Student: Which surface of the target, a flavodoxin from Eubacteriales, does this minibinder cover?

The target sequence is MSRVLVIYKSKYGTTKKYAEMLKGELESSSAGKEIICDITEAEKFDRTVLGAYDTVIFAGAVYAGGISGISMLKKNRDRLKGKRTAVFCVGVSPYDEKALEEVKKRNLDSELRDVPMFYGRGTWDESRMTFRDRIMCRMLQKMVAKQSPEKCEPWMKELLSAVGKKCDWTDRKYLQPLCVYIRQE

The starting binder is NSEGDELSEEEEEELMAQIMMVMKELKRSNSPSDQRLYRITKILLRKPGDEEALRELHDYLFGQ

Here is the predicted structure of the unmutated complex.
Amino acid sequence: MSRVLVIYKSKYGTTKKYAEMLKGELESSSAGKEIICDITEAEKFDRTVLGAYDTVIFAGAVYAGGISGISMLKKNRDRLKGKRTAVFCVGVSPYDEKALEEVKKRNLDSELRDVPMFYGRGTWDESRMTFRDRIMCRMLQKMVAKQSPEKCEPWMKELLSAVGKKCDWTDRKYLQPLCVYIRQE
Amino acid sequence: NSEGDELSEEEEEELMAQIMMVMKELKRSNSPSDQRLYRITKILLRKPGDEEALRELHDYLFGQ
Repeated sequence: MSRVLVIYKSKYGTTKKYAEMLKGELESSSAGKEIICDITEAEKFDRTVLGAYDTVIFAGAVYAGGISGISMLKKNRDRLKGKRTAVFCVGVSPYDEKALEEVKKRNLDSELRDVPMFYGRGTWDESRMTFRDRIMCRMLQKMVAKQSPEKCEPWMKELLSAVGKKCDWTDRKYLQPLCVYIRQE
Repeated sequence: NSEGDELSEEEEEELMAQIMMVMKELKRSNSPSDQRLYRITKILLRKPGDEEALRELHDYLFGQ
């Protein structure tokens, strides 16, 4: 029997959804070793429970400046010693191996370099924004729309094409490499 | 909306007023997240085409 803890930090609920999907994938398998998977929010995380788990997964949203809540790994690295550990990043952009390596270098120092990082594509839903964030989103959309065509990067085209839409790119396929890693002998 | 423009003058004025209201709130906040948004927005108000600031705002708004 293996015990997995998924610690997540989620702004709009998409990372929480991936954590719940991961739990379902791990616990529903009839093949191999039985897995018990528990889920907790990073904000409510009690580090004294770590002793009960052989595998610890951190899931968080990826930003240009980093991964939301990643400091939890750094603060607890001594308690994670001897455990299988991984990071699952959630972002709005299509998967890009080169970009993910840049995120890894920025967020995982040399002591955590052996921690693998996985990626799942998330959601785009303006209706879940606060009133303030909607104002800022309207500002962003206006400014991007005024950019000249030669300055229009791929993410800008995606932003403009998604105005007023609700997109959900979440897919359990993004969890398969992580599931393989978790089940490795 | 005005003819030949994506936003009317009234809509642009209203958006700017809303942005300024948000900026006042962000400036007073002790939250690191709010201070980050304040700095990003300040850059964009001075230089609307600043590519790094546009990307930072996008990443801030579309957290998961």

Tutor: Mainly a methionine-rich helical face edged with charged residues, plus neighbouring loops. All structures and outcomes here are computed, not measured, however believable they seem.

Student: With the start as our incumbent, what does V22I+Q64V do to the binder?

Tutor: Predicted binding is about the same, so the start stays. In helix 1, isoleucine keeps valine's contacts with target R132, I135 and M136. The terminal residue loses its hydrogen bonds around target S10 to T15 and finds no steady partner. The contacts don't explain why that costs so little.

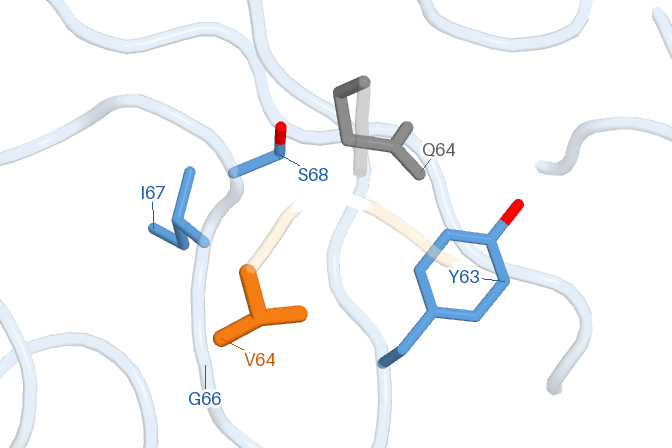
Q64V near target Y63, I67 and S68, with the old binder overlaid on the new pose, the old side chain gray, the new orange and target residues blue. Only one of the repeated predictions is pictured each time, with dashes for its possible hydrogen bonds; the description keeps to bonds found in a majority of the models.

Student: What about L37Y+P48W+G49Y+G63L?

Tutor: The modelled interaction hardly changes, and none is kept. Tyrosine in helix 2 adds a hydrogen bond to target D133, while loop residues Y49 and L63 reach target Q147 and K11, respectively. Perhaps losses offset this: W48 only grazes target M143, and binder Y60 stops bonding to target R132.

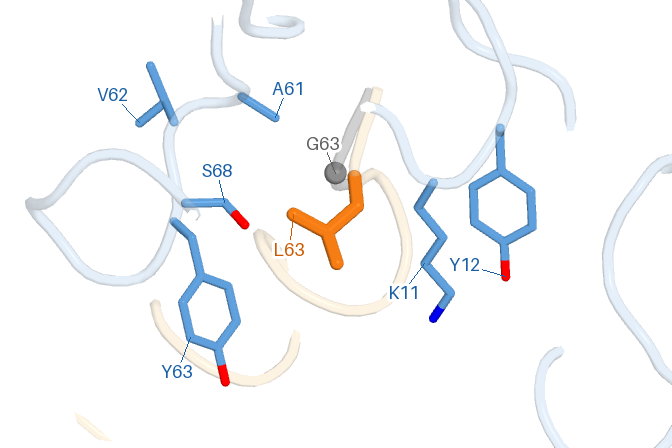
G63L beside target K11, Y12 and Y63.

Student: And Q18W+L57V?

Tutor: Predicted binding is level again, leaving the incumbent in place. Tryptophan in helix 1 trades a hydrogen bond to target R138 for packing on F131. Valine in helix 3 still meets target L140 and adds M139, so a smaller nonpolar residue seems tolerable.

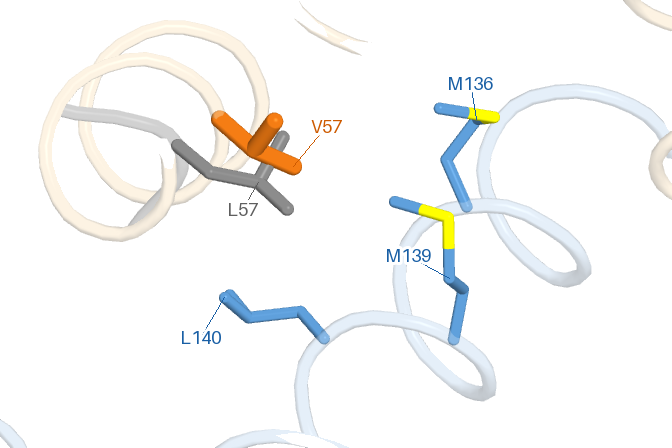
L57V with target M136, M139 and L140.

Student: How does H58N+Q64V fare?

Tutor: It is predicted to bind better and becomes the incumbent. Asparagine in helix 3 keeps histidine's contacts with target L140 and W155. This time V64 settles against target A99, L100 and Y119, a patch suited to a nonpolar side chain, and binder R36 and Y60 hydrogen-bond to the backbone of target A64. Q64V brought no gain alongside V22I, so the pairing may matter.

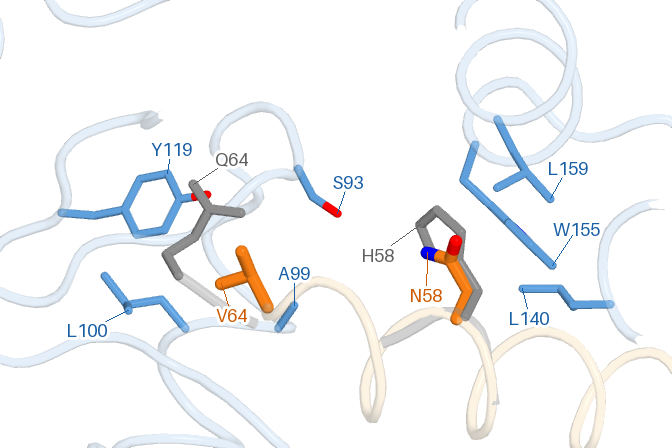
Q64V and H58N with target A99, L100, Y119, L140 and W155, the old binder overlaid on the new pose.

Student: Next, L44K+E51D+R55Y+L57D?

Tutor: This variant is predicted to bind far more weakly and is dropped. No reliable pose emerges, so new contacts are unknown. The leucines in helices 2 and 3 lay against target M143 and L140, and burying charges there is plausibly costly, though the other substitutions may contribute.

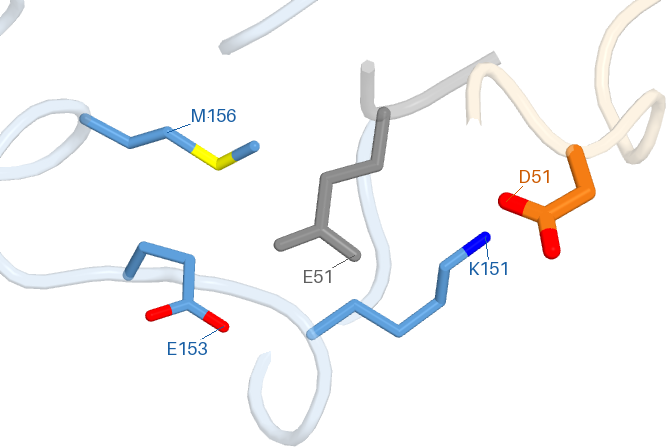
E51D near target K151, E153 and M156, the variant overlaid on the earlier pose.

Student: What happens with Y60H+F62W, late in helix 3?

Tutor: The modelled interaction gets weaker, so both are discarded. Histidine keeps the backbone bond to target A64 but loses tyrosine's packing on target Y63. Tryptophan still meets target V92, W124, M129 and C137, but loses L159 and the backbone bonds to V92 and S93. The larger ring may fit awkwardly.

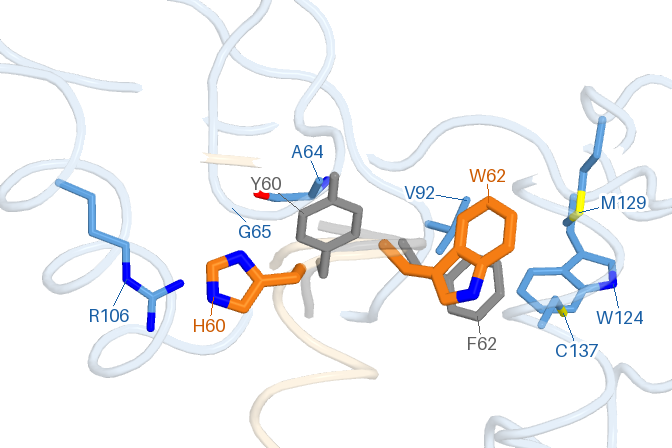
F62W and Y60H with target A64, V92, W124, M129 and C137.

Student: And N58I+Y60L in the same helix?

Tutor: That pair is predicted to destabilize the complex greatly and is not kept. Isoleucine preserves packing on target L140 and W155, but leucine loses both target Y63 and A64, and binder L54 slips off target W155. Losing the ring is a plausible cause, though not an isolated one.

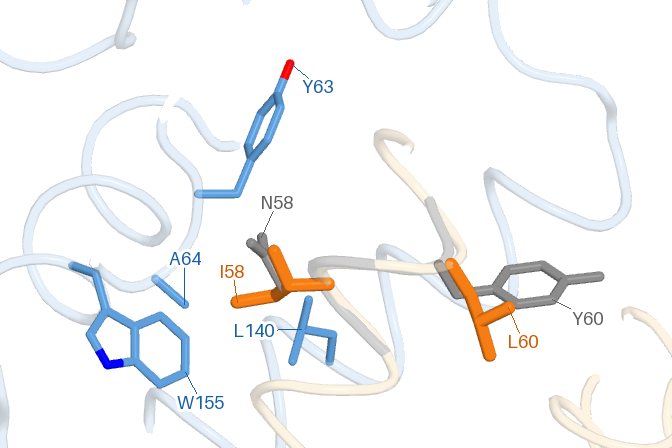
N58I and Y60L with target Y63, A64, L140 and W155, the old binder overlaid on the new pose.

Student: What of S2N+G4F+E51K?

Tutor: With tighter predicted binding, it takes over as the incumbent. In the opening loop, N2 has no steady partner, but F4 packs on target Q141, K142 and V163, which glycine left uncovered. Lysine in helix 3 removes a negative charge beside target E153 and hydrogen-bonds to the backbone of target K151. Added packing and reduced repulsion could both help.

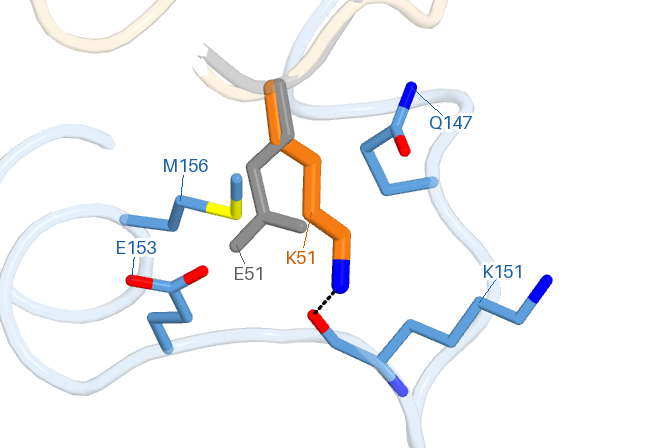
E51K among target Q147, K151, E153 and M156.

Student: Then N1Y+Y60M?

Tutor: The modelled interaction gets much weaker, and the incumbent stands. The first residue goes from brushing target A145 and L160 to no steady contact. Methionine holds target A64 but loses Y63, again suggesting that an aromatic ring matters, and binder F4 leaves target V163.

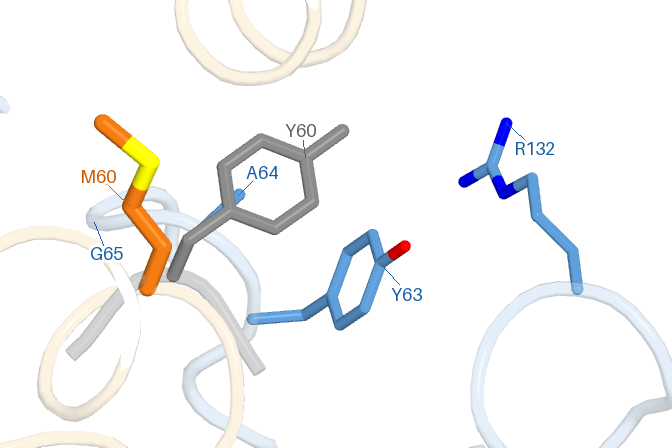
Y60M near target Y63, A64 and R132.

Student: How about E12D+L37F+F62W+G63N?

Tutor: It is predicted to bind far worse and is set aside. Aspartate in helix 1 keeps the salt bridge to target K142 without the packing, and F37 still meets target M136. W62 loses target V92 and C137, while N63 loses glycine's backbone bond to target S93. Bulkier residues may dislodge this end, since binder Y60 also leaves target A64.

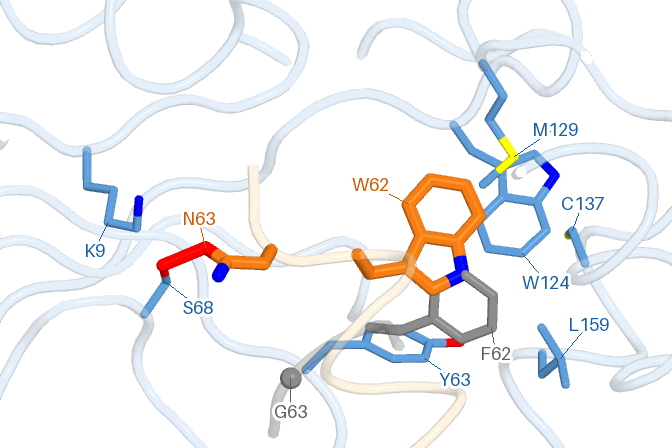
F62W and G63N with target Y63, W124, M129 and C137.

Student: What does N1M+Q18E+V64Q give?

Tutor: Predicted binding is weaker, so nothing carries forward. M1 finds no steady partner, while E18 gains a salt bridge to target R138. Glutamine recovers much of its original hydrogen-bond network but abandons the patch around target L100, and binder Y60, F62 and G63 lose backbone bonds to target A64, V92 and S93. That exchange may be a poor one.

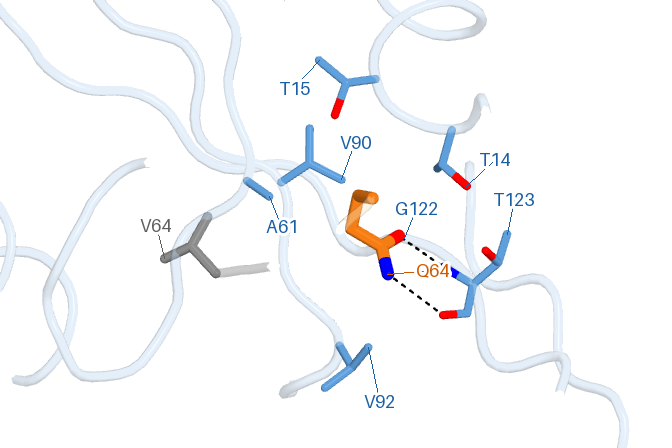
V64Q with target T14, T15, V90 and T123, the old binder overlaid on the new pose.

Student: And N1M+P48S+L54Q?

Tutor: These are predicted to destabilize the complex and are left behind. M1 again has no steady contact, and serine in the loop still meets target M143. Glutamine in helix 3 gains a hydrogen bond to target Q147 but loses leucine's packing on target M143 and V144. A polar amide probably suits this greasy surface less well.

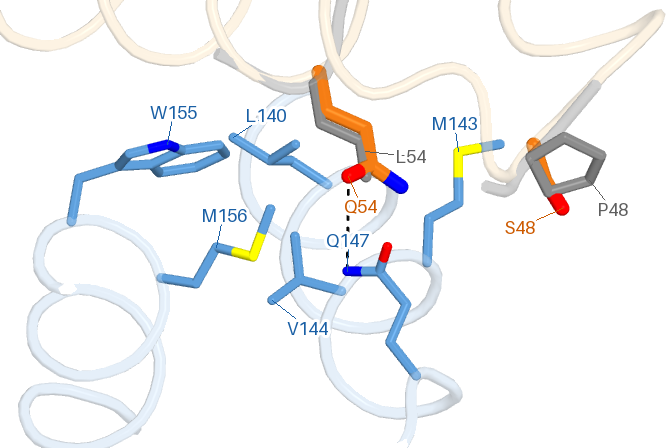
L54Q and P48S with target L140, M143, V144 and Q147.

Student: What about N1F+L37Q?

Tutor: Much weaker binding is predicted, and the incumbent remains. F1 gains packing on target L160, but glutamine in helix 2 scarcely reaches target M136, which leucine covered. Binder R36 also loses its bond to target A64, and binder R55 its salt bridge to target D96. Poorer cover of that methionine may unsettle the interface.

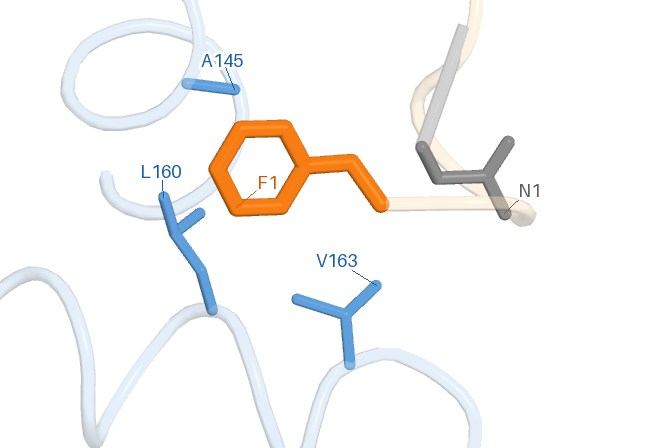
N1F near target A145, L160 and V163.

Student: How does R55K+Y60F do?

Tutor: The modelled interaction is essentially unchanged, so the pair isn't adopted. Lysine still packs on target W155 but lacks arginine's salt bridge to D96. Phenylalanine keeps tyrosine's contacts with target Y63 and A64, suggesting that the hydroxyl is dispensable.

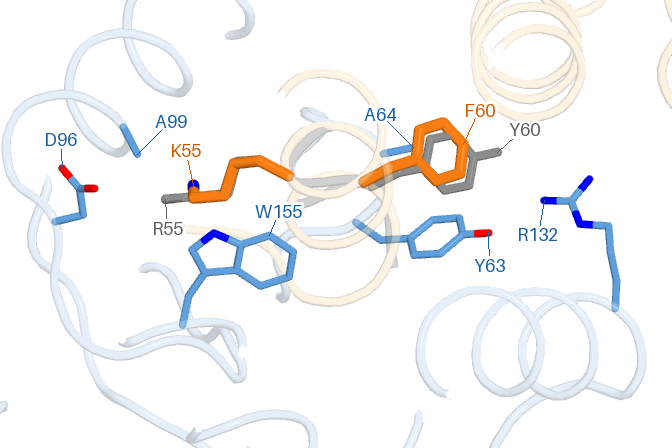
Y60F and R55K with target Y63, A64, D96 and W155.

Student: And L37R+L54Q+R55E?

Tutor: The variant is predicted to bind far more weakly and is dropped. Arginine makes only glancing contact with target M136, and Q54 again loses target M143 and V144. Glutamate gives up the salt bridge to target D96 and sits near the like-charged E153. Poorer packing and repulsion probably compound each other.

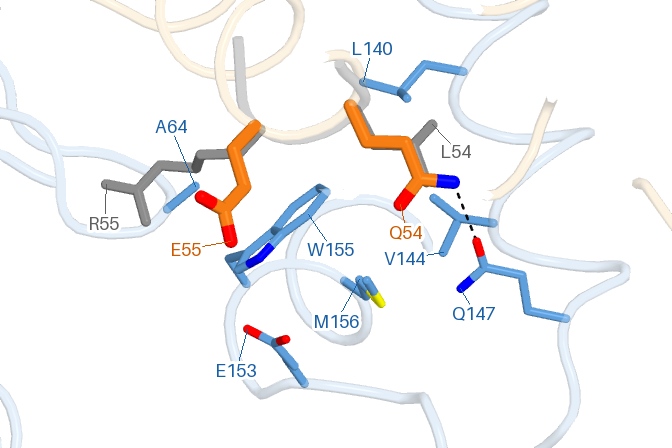
L54Q and R55E with target L140, V144, E153 and W155, the old binder overlaid on the new pose.

Student: What follows from Y60E+L61T+F62W?

Tutor: The modelled interaction gets far weaker, and the incumbent holds. There is no trustworthy pose to inspect. The original residues at the end of helix 3 covered target Y63, M136, C137 and W124, so adding charge, polarity and bulk together may remove an anchor.

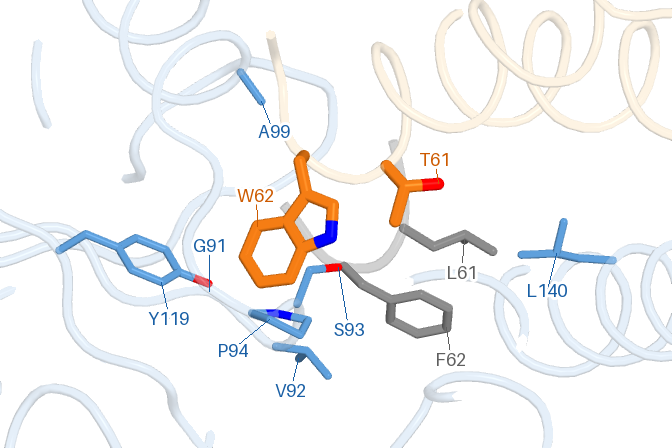
F62W and L61T near target V92, S93, Y119 and L140, the variant overlaid on the earlier pose.

Student: What about E3P+E25K+R55K+Y60F?

Tutor: It is predicted to bind more tightly and becomes the incumbent. Proline in the opening loop packs on target V163, where glutamate had no steady contact; position 25 in helix 1 has none before or after. K55 now keeps the salt bridge to target D96, and F60 holds target Y63 and A64. Since R55K+Y60F alone was neutral, adding E3P and E25K makes the difference, though their shares are unknown.

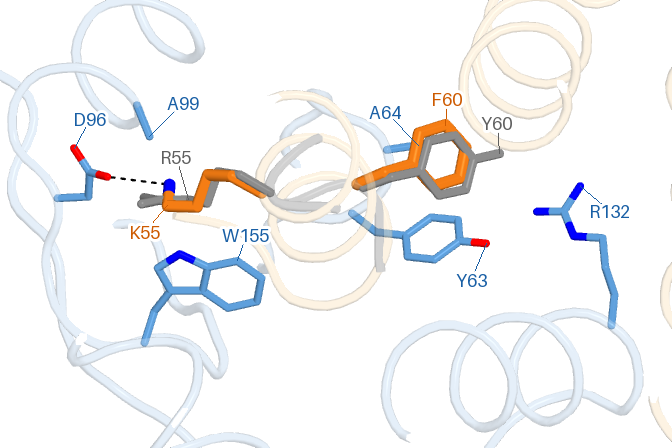
Y60F and R55K beside target Y63, A64, D96 and W155.

Student: And K24A+A53G+N58H+F60Y?

Tutor: That is predicted to bind worse and isn't retained. Positions 24 and 53 have no steady target contact either way, although glycine can loosen a helix. Histidine keeps asparagine's hydrogen bond to target S93 but loses L140, and tyrosine loses target Y63. Binder K55 also loses its salt bridge, so helix 3 may sit less snugly.

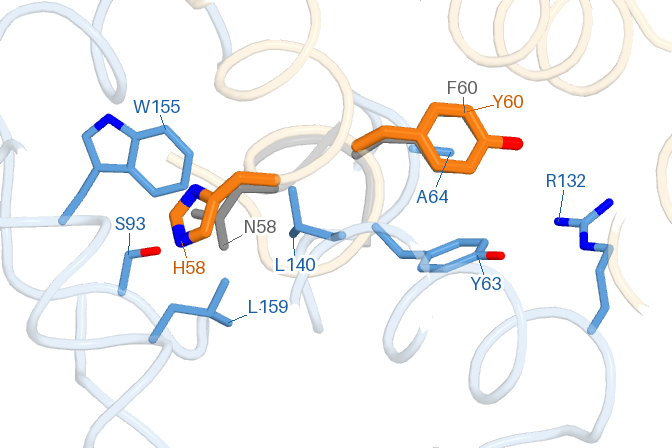
N58H and F60Y with target Y63, A64, S93, L140 and W155.

Student: Which design comes out best overall?

Tutor: The one combining H58N+Q64V, S2N+G4F+E51K and E3P+E25K+R55K+Y60F, which is predicted to bind far better than the start.

Its sequence is NNPFDELSEEEEEELMAQIMMVMKKLKRSNSPSDQRLYRITKILLRKPGDKEALKELNDFLFGV

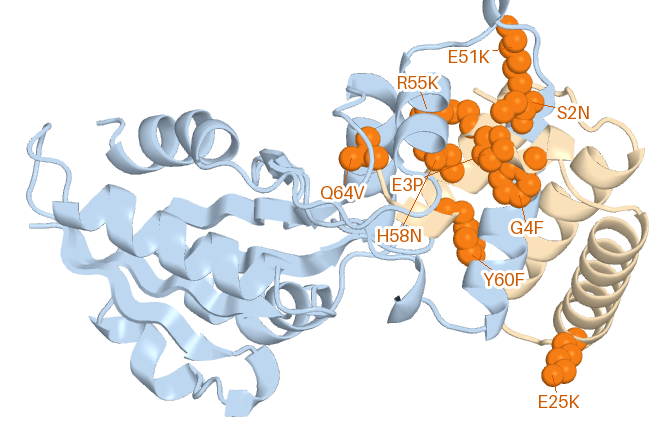
The whole final complex, with the target pale blue, the binder pale orange and side chains that differ from the start as orange spheres.

Student: So what does this target want from a binder?

Tutor: The predictions favor nonpolar cover for target M136, M139, L140, M143 and W155, supplied by binder I19, V22, L37, L44, L54, L57 and L61. Near the binder's C-terminus, they favor a small amide at 58, phenylalanine or tyrosine at 60 against target Y63, phenylalanine at 62 against target W124 and M129, and glycine at 63. Valine at 64 suits the patch around target L100.

At the edges, the favored design has P3 and F4 against target V163, and positive residues at binder 51 and 55 near target E153 and D96. Binder E12 and D34 keep their salt bridges to target K142 and R132.

The predictions disfavor variants with charged or strongly polar replacements for the interface leucines, tryptophan at 62, or no six-membered ring at 60. Substitutions came in groups, so these individual preferences remain inferences.